Q: What are the target and the starting binder?

A: The target is an ISLmo1-like transposase from the Terrabacteria group, possibly a single domain of it: MAVPVKVKKRKKNGQPYAVVDNILDRNFQSDHPLEKLVTDITYLPYGQKQLYLSSILDVYNGEVIAFTIGDKQDTDFVLHTLDQLPTLPENCVLHSDQGSVYTSYEYQKAVKTKGITMSMSRKGTPADNASIESFHSSLKSETFYLNSIDRTTTAIVERTVIEYIHYYNNIRIQTKLNNQSPINYRQLAV

The starting design is a 64-residue minibinder: ENIITYTPSRKDEGDRSTFTYVRVYTDEDGKEQTKTITIILEKDYYTVEYYLNGNLEDYKEYEK

The predicted pose of the binder on its target:
């Protein structure tokens, strides 16, 4: 029996926004692809400017299924990532923190239009997003921090991120995935 | 507007899988540019190729 989701509407800076229930409640296990998704933004090391990575991961196997690199953390930035999602099952849940971009009316409307049920971490509860935090940490430690901080061009940052995401999805084995890459794990479960 | 989005695609041919990440954008001079990163995955190694407007600019080879 499904539990109803309640949405509380609030205004911030003259714009409506919504904070929704934490449906996942630290349950970051999934038995099927595209059942539970997580999204977050992380900072990318880059010379004198800041670049950001917006990612959506499938909780089933930790696979990165959408991402966007940009120099602004606005709603359009996260909408570009959301627009990359394939056709989703009816009961798909997308989990985020309470960032202003995710609570925005435009984002909530786009999520609802795709048939996605939104879930949000409790304020001050970083562990709710552990899977995507682990991916962001691995990206930085295995690329930017390991290979020097001399990233002086946008092109180098783009190549680094794309190459790492490909490696992470297709090649990098994980013990929790029976020593398979995320994509191999998904394909073996068929 | 510096939103950098690559469109992925995949093509499998026997033991070879080709992953293509394409970005089309307008540069500071108003000119359309196309960047492509192609990753060719084979049995024991893979190759990463970097294209600008269809021209190979660089490549790398890795062991799996």
């Amino acid at each position: 029996m499904a539990v109803p989701v309640k949405v509380k509407k609030r205004k911030k800076n003259g714009q409506p926004y919504a904070v929704v229930d934490n449906i996942l409640d630290r349950n970051f296990q999934s038995d099927h692809p595209l059942e539970k998704l997580v999204t977050d933004i992380t900072y990318l090391p880059y010379g004198q400017k800041q670049l950001y990575l917006s990612s959506i991961l499938d909780v089933y196997n930790g696979e990165v299924i959408a991402f966007t690199i940009g120099d602004k953390q606005d709603t359009d930035f996260v909408l570009h990532t959301l627009d990359q999602l394939p056709t989703l099952p009816e009961n798909c849940v997308l989990h985020s923190d309470q960032g202003s971009v995710y609570t925005s009316y435009e984002y909530q409307k786009a999520v609802k239009t795709k048939g996605i049920t939104m879930s949000m971490s409790r304020k001050g509860t970083p562990a709710d997003n552990a899977s995507i935090e682990s991916f962001h940490s691995s990206l930085k430690s295995e690329t930017f921090y390991l290979n020097s901080i001399d990233r002086t061009t946008t092109a180098i940052v783009e190549r680094t991120v794309i190459e790492y995401i490909h490696y992470y999805n297709n090649i990098r084995i994980q013990t929790k995935l029976n020593n398979q890459s995320p994509i191999n794990y998904r394909q073996l479960a068929v | 507007e510096n939103i950098i989005t690559y469109t992925p695609s995949r093509k499998d041919e026997g033991d070879r899988s080709t992953f293509t990440y394409v970005r089309v954008y307008t540069d500071e001079d108003g000119k359309e540019q196309t960047k492509t990163i192609t990753i060719i995955l084979e049995k024991d190694y893979y190759t990463v190729e970097y294209y600008l407007n269809g021209n190979l600019e660089d490549y790398k080879e890795y062991e799996k």

Q: Where do they meet?

A: The binder's sheet lies against a target helix bearing E158, R159, I162, E163 and H166, with N170 and I171 just beyond. The binder's N-terminal loop runs along target I69 and D71 and reaches D76 and H80. All structures and outcomes here are predicted rather than measured, and real binding may differ.

Q: Take I4A/R10L. Binder I4, in that loop, packs against target I69 and E158 and makes a backbone hydrogen bond with I69. R10, in the first strand, only grazes target N170, I183 and Q187. How does the predicted binding rank against the start?

A: Below it, so the start remains the working design. The mutant cannot be placed reliably on the target. Alanine may leave too little side chain to hold the loop down, but the two replacements cannot be separated.

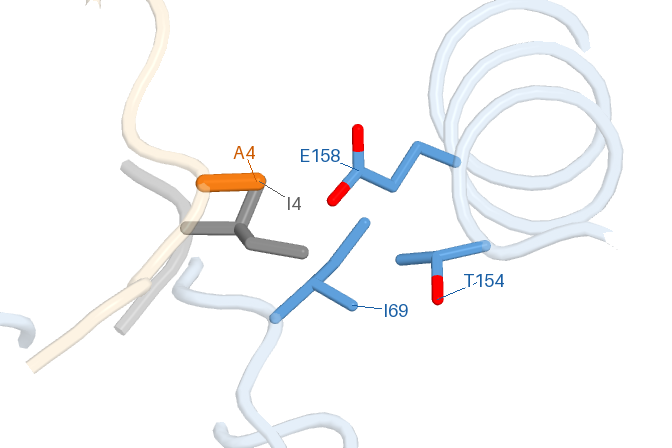
I4A near target I69, T154 and E158, with the old side chain gray, the new one orange and target residues blue. Here and below, any dashes link polar atoms that lie close in one sampled model; some don't hold up in repeat predictions, and the text doesn't count them.

Q: Binder Y6, in the same loop, hydrogen-bonds to target E158 and packs against it and I162. Which way does Y6Q push predicted binding?

A: Downward, again without a dependable pose. Glutamine can donate a hydrogen bond, but probably cannot replace the ring's broad packing surface.

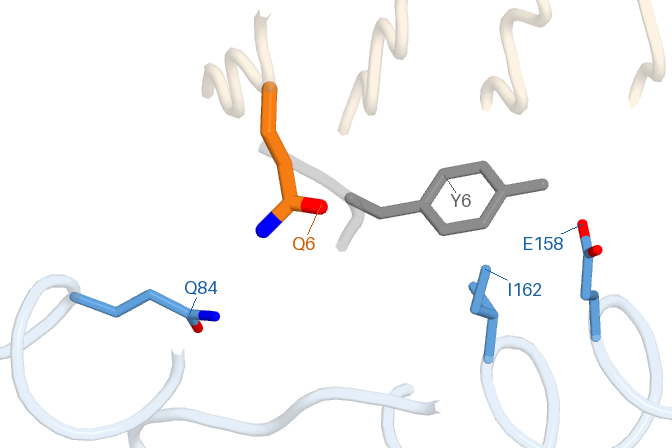
Y6Q laid onto the earlier design's pose, with target Q84, E158 and I162.

Q: In T5V/P8L, the binder's loop residue T5 brushes target T68, H80 and Q84, while first-strand P8 has no lasting contact. Is binding expected to be stronger or weaker?

A: Stronger, and this becomes the working design. V5 packs against target T68 and H80, while L8 stays clear. Binder K60 gains a salt bridge to target E163, and Y6 stops packing on target E158. Swapping threonine's hydroxyl for a methyl may improve the fit, and removing proline may steady the strand; either could be responsible.

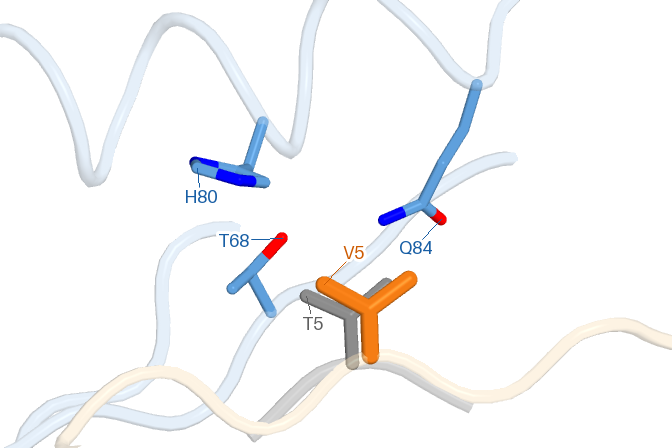
T5V with target T68, H80 and Q84.

Q: K64, the binder's C-terminal residue, has no regular target contact. Where does K64R rank in predicted binding?

A: Below the working design. R64 just reaches target N170, while binder I4, V5 and F19 lose their packing on target I69, T68 and N170, respectively. That suggests a shifted fit, though why this mild replacement would cause one is unclear.

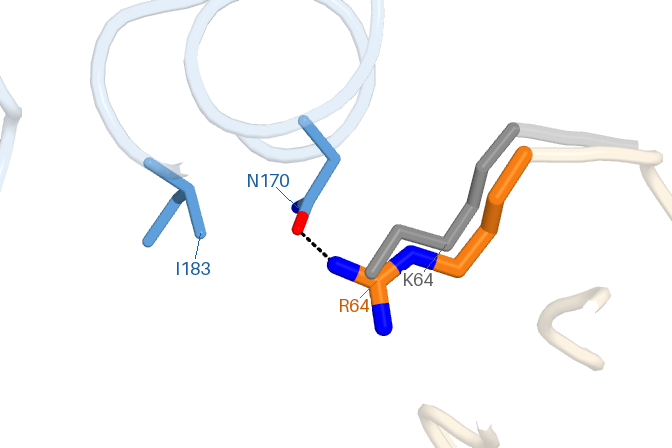
K64R with target N170 and I183, the old binder laid onto the new pose.

Q: Binder V5 rests on target T68 and H80, and third-strand I37 on target R159 and I162. In which direction does V5L/I37V move modelled binding?

A: Down. L5 merely skims target F67, T68, H80 and Q84, and V37 keeps only I162. Binder K64 picks up target I171, but R10 approaches the like-charged target R186. Leucine may fit less snugly, or valine fall short; the pair leaves that open.

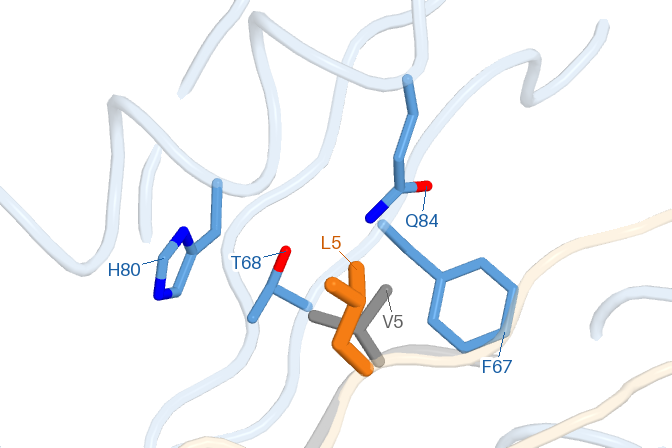
V5L with target F67, T68, H80 and Q84.

Q: E1Q/S9T changes the binder's first residue and one in its first strand, neither in steady contact with the target. Stronger or weaker in the prediction?

A: Stronger, so both are carried forward. Neither new residue holds onto the target, and the binder loses V5's packing on target T68 and K60's bridge to target E163, so contacts do not explain the gain. Removing a negative charge might suit the acidic target surface near D71, and threonine generally favors strands.

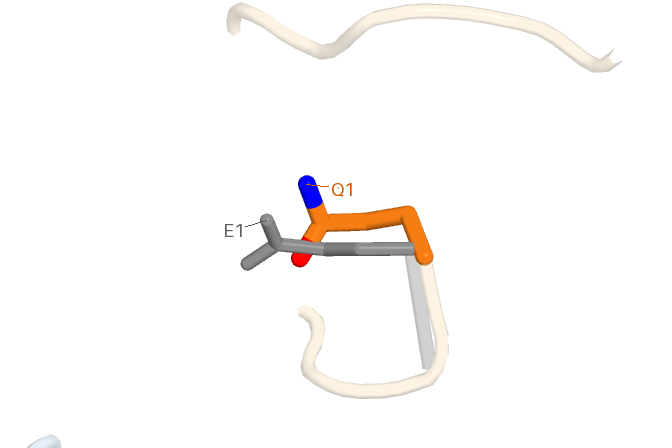
E1Q, with no target residue close enough to draw.

Q: Binder L41, in the third strand, packs against target I171. How does L41Q rank for predicted binding?

A: Far above the working design, which it replaces. Q41 hydrogen-bonds to target H166, binder K60 regains its bridge to target E163, and K64 packs on target I171. Glutamine plausibly suits a spot where a polar histidine adjoins a nonpolar isoleucine, offering an amide that leucine lacks.

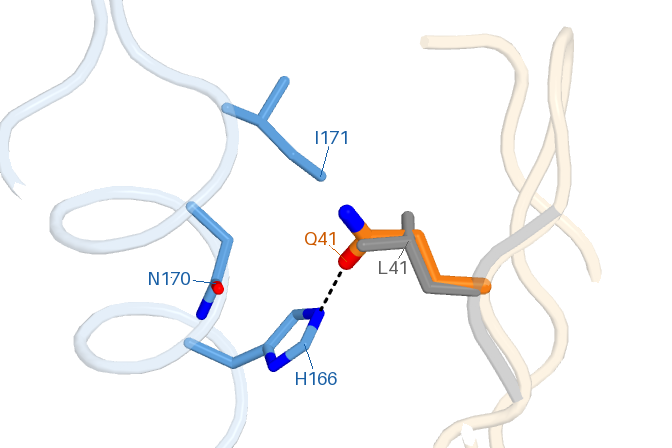
L41Q with target H166, N170 and I171.

Q: The neighboring binder residue, E42, sits in a loop without a stable target contact. Which way does E42Y push predicted binding?

A: Upward, and it is kept. Y42 makes no steady contact either, but binder Y21 and Q41 now pack on target H166, and V5 on target Q84, while I37 loses target R159. The effect looks indirect, perhaps through the loop's shape or its reduced negative charge.

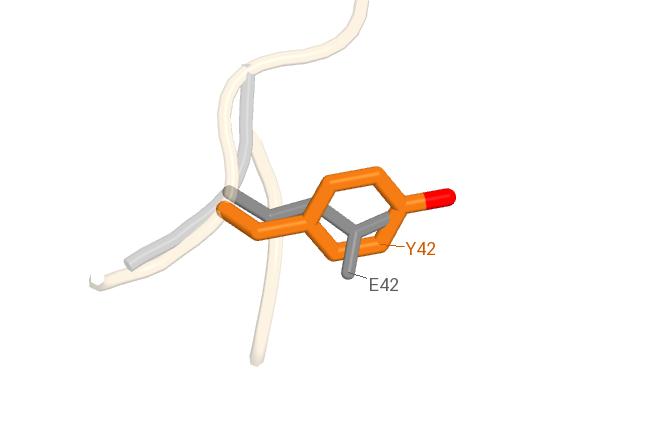
E42Y, with no target residue within drawing range.

Q: Binder N2, in the N-terminal loop, hydrogen-bonds through its backbone to target D71. Is N2R expected to bind more strongly or more weakly?

A: Neither; it is about equal, and N2 stays. R2 retains those bonds and adds a hydrogen bond and packing with target T154. The backbone seems to do the useful work, and the added contacts may only repay the cost of ordering a long side chain.

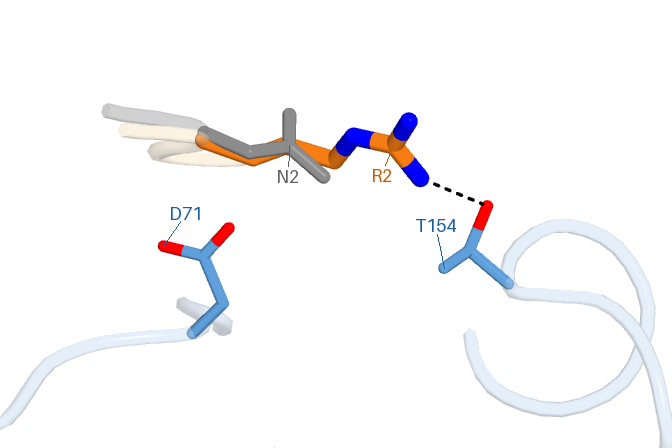
N2R with target D71 and T154.

Q: Binder E57, in the fifth strand, lightly touches target R159. Where does E57D rank in modelled binding?

A: Level with the working design, which is unchanged. D57 forms a salt bridge with target R159, but binder D58 already pairs with that arginine, so another acid may add little.

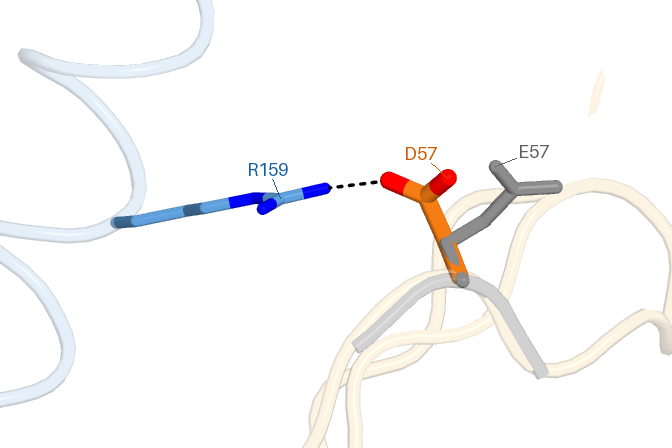
E57D with target R159.

Q: Binder Y6 now hydrogen-bonds to target E158 and packs on I162. In which direction does Y6N take predicted binding?

A: Sharply down. N6 only brushes target Q84. Binder N2 loses its backbone-to-backbone bond with target D71, and I3 leaves target D76 and H80, although Y21 and I37 gain packing on target F67 and R159. Together with Y6Q, this suggests that tyrosine anchors the loop in a way smaller amides cannot.

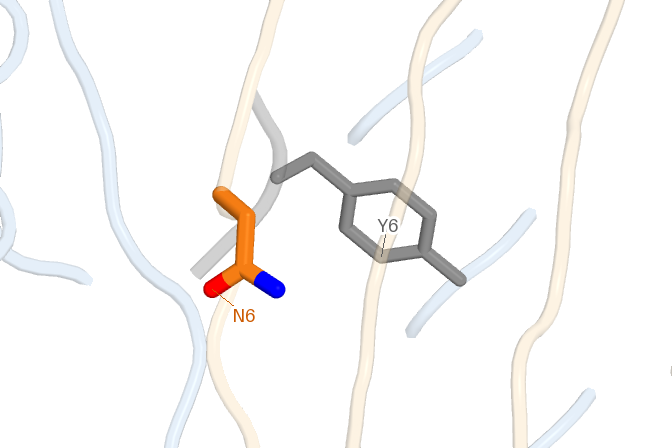
Y6N, the old binder laid onto the new pose, with no target residue near enough to draw.

Q: Binder Q41 hydrogen-bonds to target H166 and packs against H166 and I171. Does Q41Y make predicted binding stronger or weaker?

A: Much weaker. Y41 has the same partners and the same kinds of contact, so these do not account for the drop. A bulky, rigid ring may be harder to accommodate than flexible glutamine.

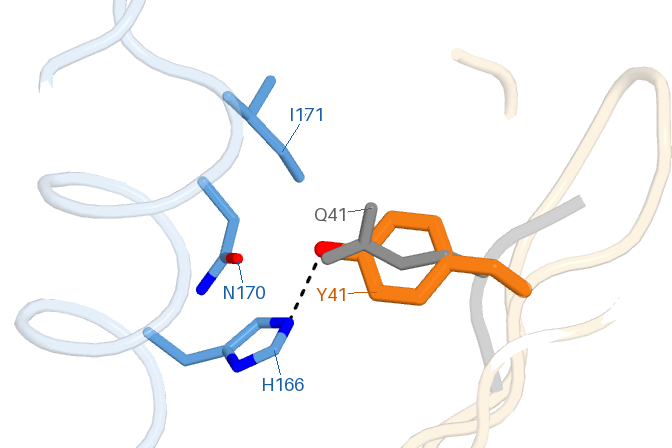
Q41Y with target H166, N170 and I171.

Q: Binder Y46, in the fourth strand, lies against target I171. How does Y46H rank in predicted binding?

A: Below the working design. H46 packs on target H166 instead, while binder Y21 loses its hydrogen bond and packing there and meets target F67. Binder V48 leaves target E163, and R10 nears the like-charged target R186. The smaller ring seems to disturb the arrangement around H166.

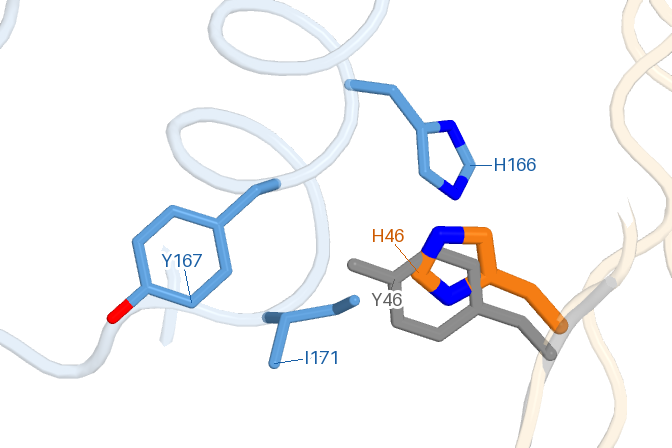
Y46H with target H166, Y167 and I171.

Q: I4K/Q41S changes binder I4, which backbone-bonds to target I69 and packs on I69 and E158, and Q41, which engages target H166 and I171. Which way does modelled binding go?

A: Down. K4 keeps the old contacts, adding packing on target T154 and a salt bridge to E158, but S41 loses touch with the target. Binder Y21 loses target H166 and N2 a bond to target D71, while I3 and Y46 gain target F77 and H166. Serine is probably too short, though lysine may share the blame.

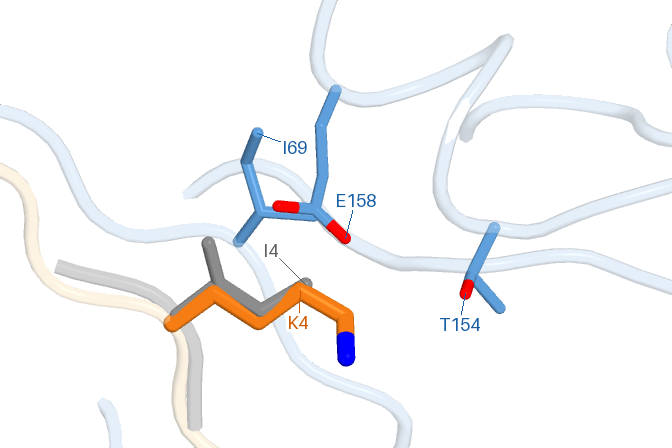
I4K with target I69, T154 and E158.

Q: Y46F removes the hydroxyl from the binder tyrosine resting on target I171. Stronger or weaker, as predicted?

A: Much weaker. F46 keeps target I171 and adds H166, but binder Y21 again trades its hold on H166 for target F67, and Q41 stops packing on H166. Both replacements at 46 suggest that the whole tyrosine helps position its neighbors, although its hydroxyl shows no bond to the target.

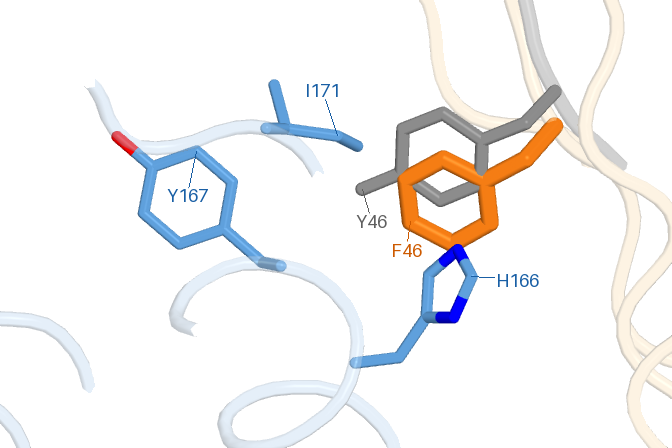
Y46F with target H166, Y167 and I171.

Q: Q41R puts arginine where binder glutamine meets target H166 and I171. Where does its expected binding rank?

A: Far below the working design. R41 gives up both partners and hydrogen-bonds to the backbone of target N170. Of the residues tried here, glutamine appears to combine reach, slimness and neutral polarity best.

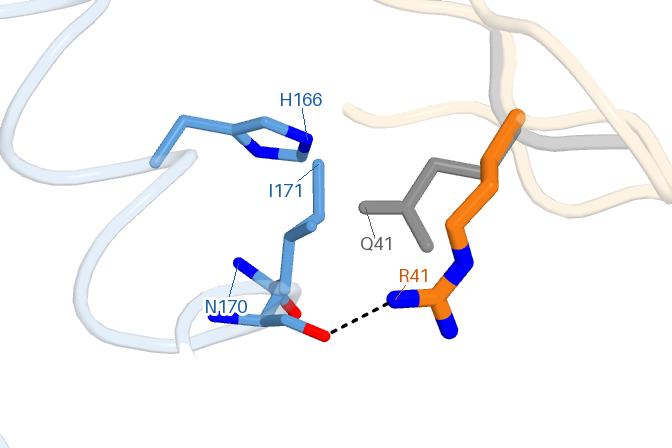
Q41R with target H166, N170 and I171.

Q: Binder R10 makes glancing contact with target N170, I183 and Q187. Which way does R10Q push predicted binding?

A: Nowhere in particular, so R10 stays. Q10 has no persistent contact, suggesting the arginine contributes little. That casts suspicion on I4A in the earlier pair, though leucine at 10 is untested alone.

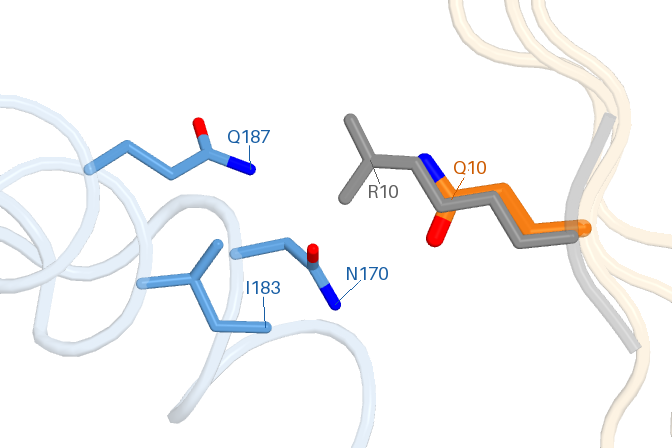
R10Q with target N170, I183 and Q187.

Q: E57L makes the binder residue that grazes target R159 nonpolar. Is predicted binding stronger or weaker?

A: About equal, and E57 is retained. L57 also just skims target R159. With glutamate, aspartate and leucine faring alike, this position seems peripheral.

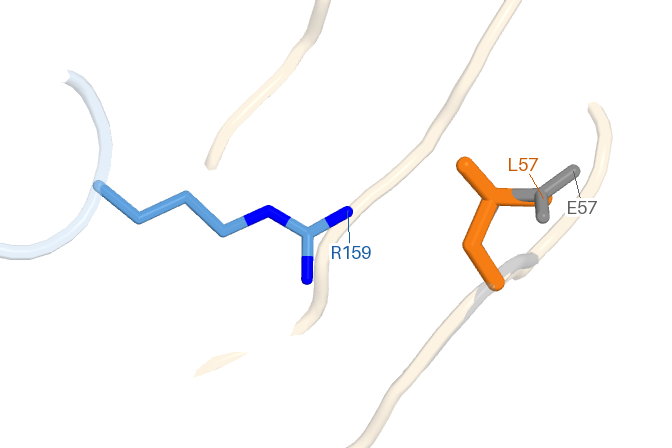
E57L with target R159.

Q: Which design comes out best overall?

A: The one carrying E1Q/T5V/P8L/S9T/L41Q/E42Y, predicted to bind far better than the start: QNIIVYTLTRKDEGDRSTFTYVRVYTDEDGKEQTKTITIIQYKDYYTVEYYLNGNLEDYKEYEK

Its interface is confidently modelled, and in this complex binder Q1 also packs on target K72 and hydrogen-bonds to D74.

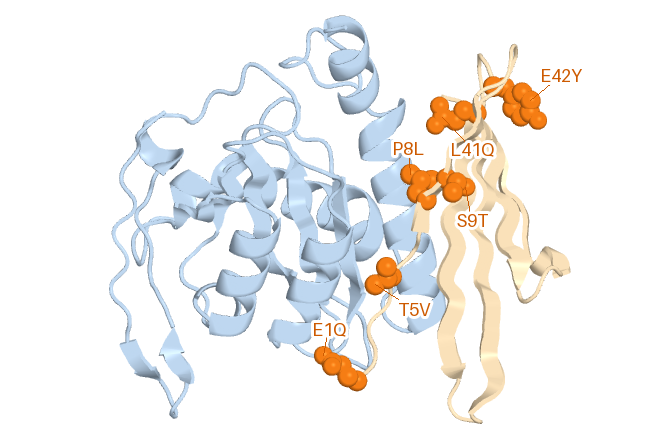
The whole final complex, target pale blue and binder pale orange, with side chains that differ from the start as orange spheres.

Q: What does this target want from a binder?

A: The predictions favor an N-terminal loop whose backbone pairs with target I69 and D71, with branched nonpolar residues at binder positions 3 to 5 and tyrosine at 6 spanning target E158 and I162. Around target H166 and I171, they favor binder glutamine at 41 and tyrosine at 46, with Y21 bonded to H166. Binder Y42 seems to help indirectly.

The favored design also covers target I162 and H166 with binder F19, I37 and I39, and matches the helix's charges: binder R23 and K35 meet E158, D58 meets R159, and K60, Y50 and Y62 meet E163. None of these is tested by a lone replacement.

The predictions argue against small amides at binder position 6, leucine, tyrosine or arginine at 41, histidine or phenylalanine at 46, and arginine at 64. Positions 2, 10 and 57 tolerate the single replacements tried, but extra contacts at these edges bring no expected gain in binding.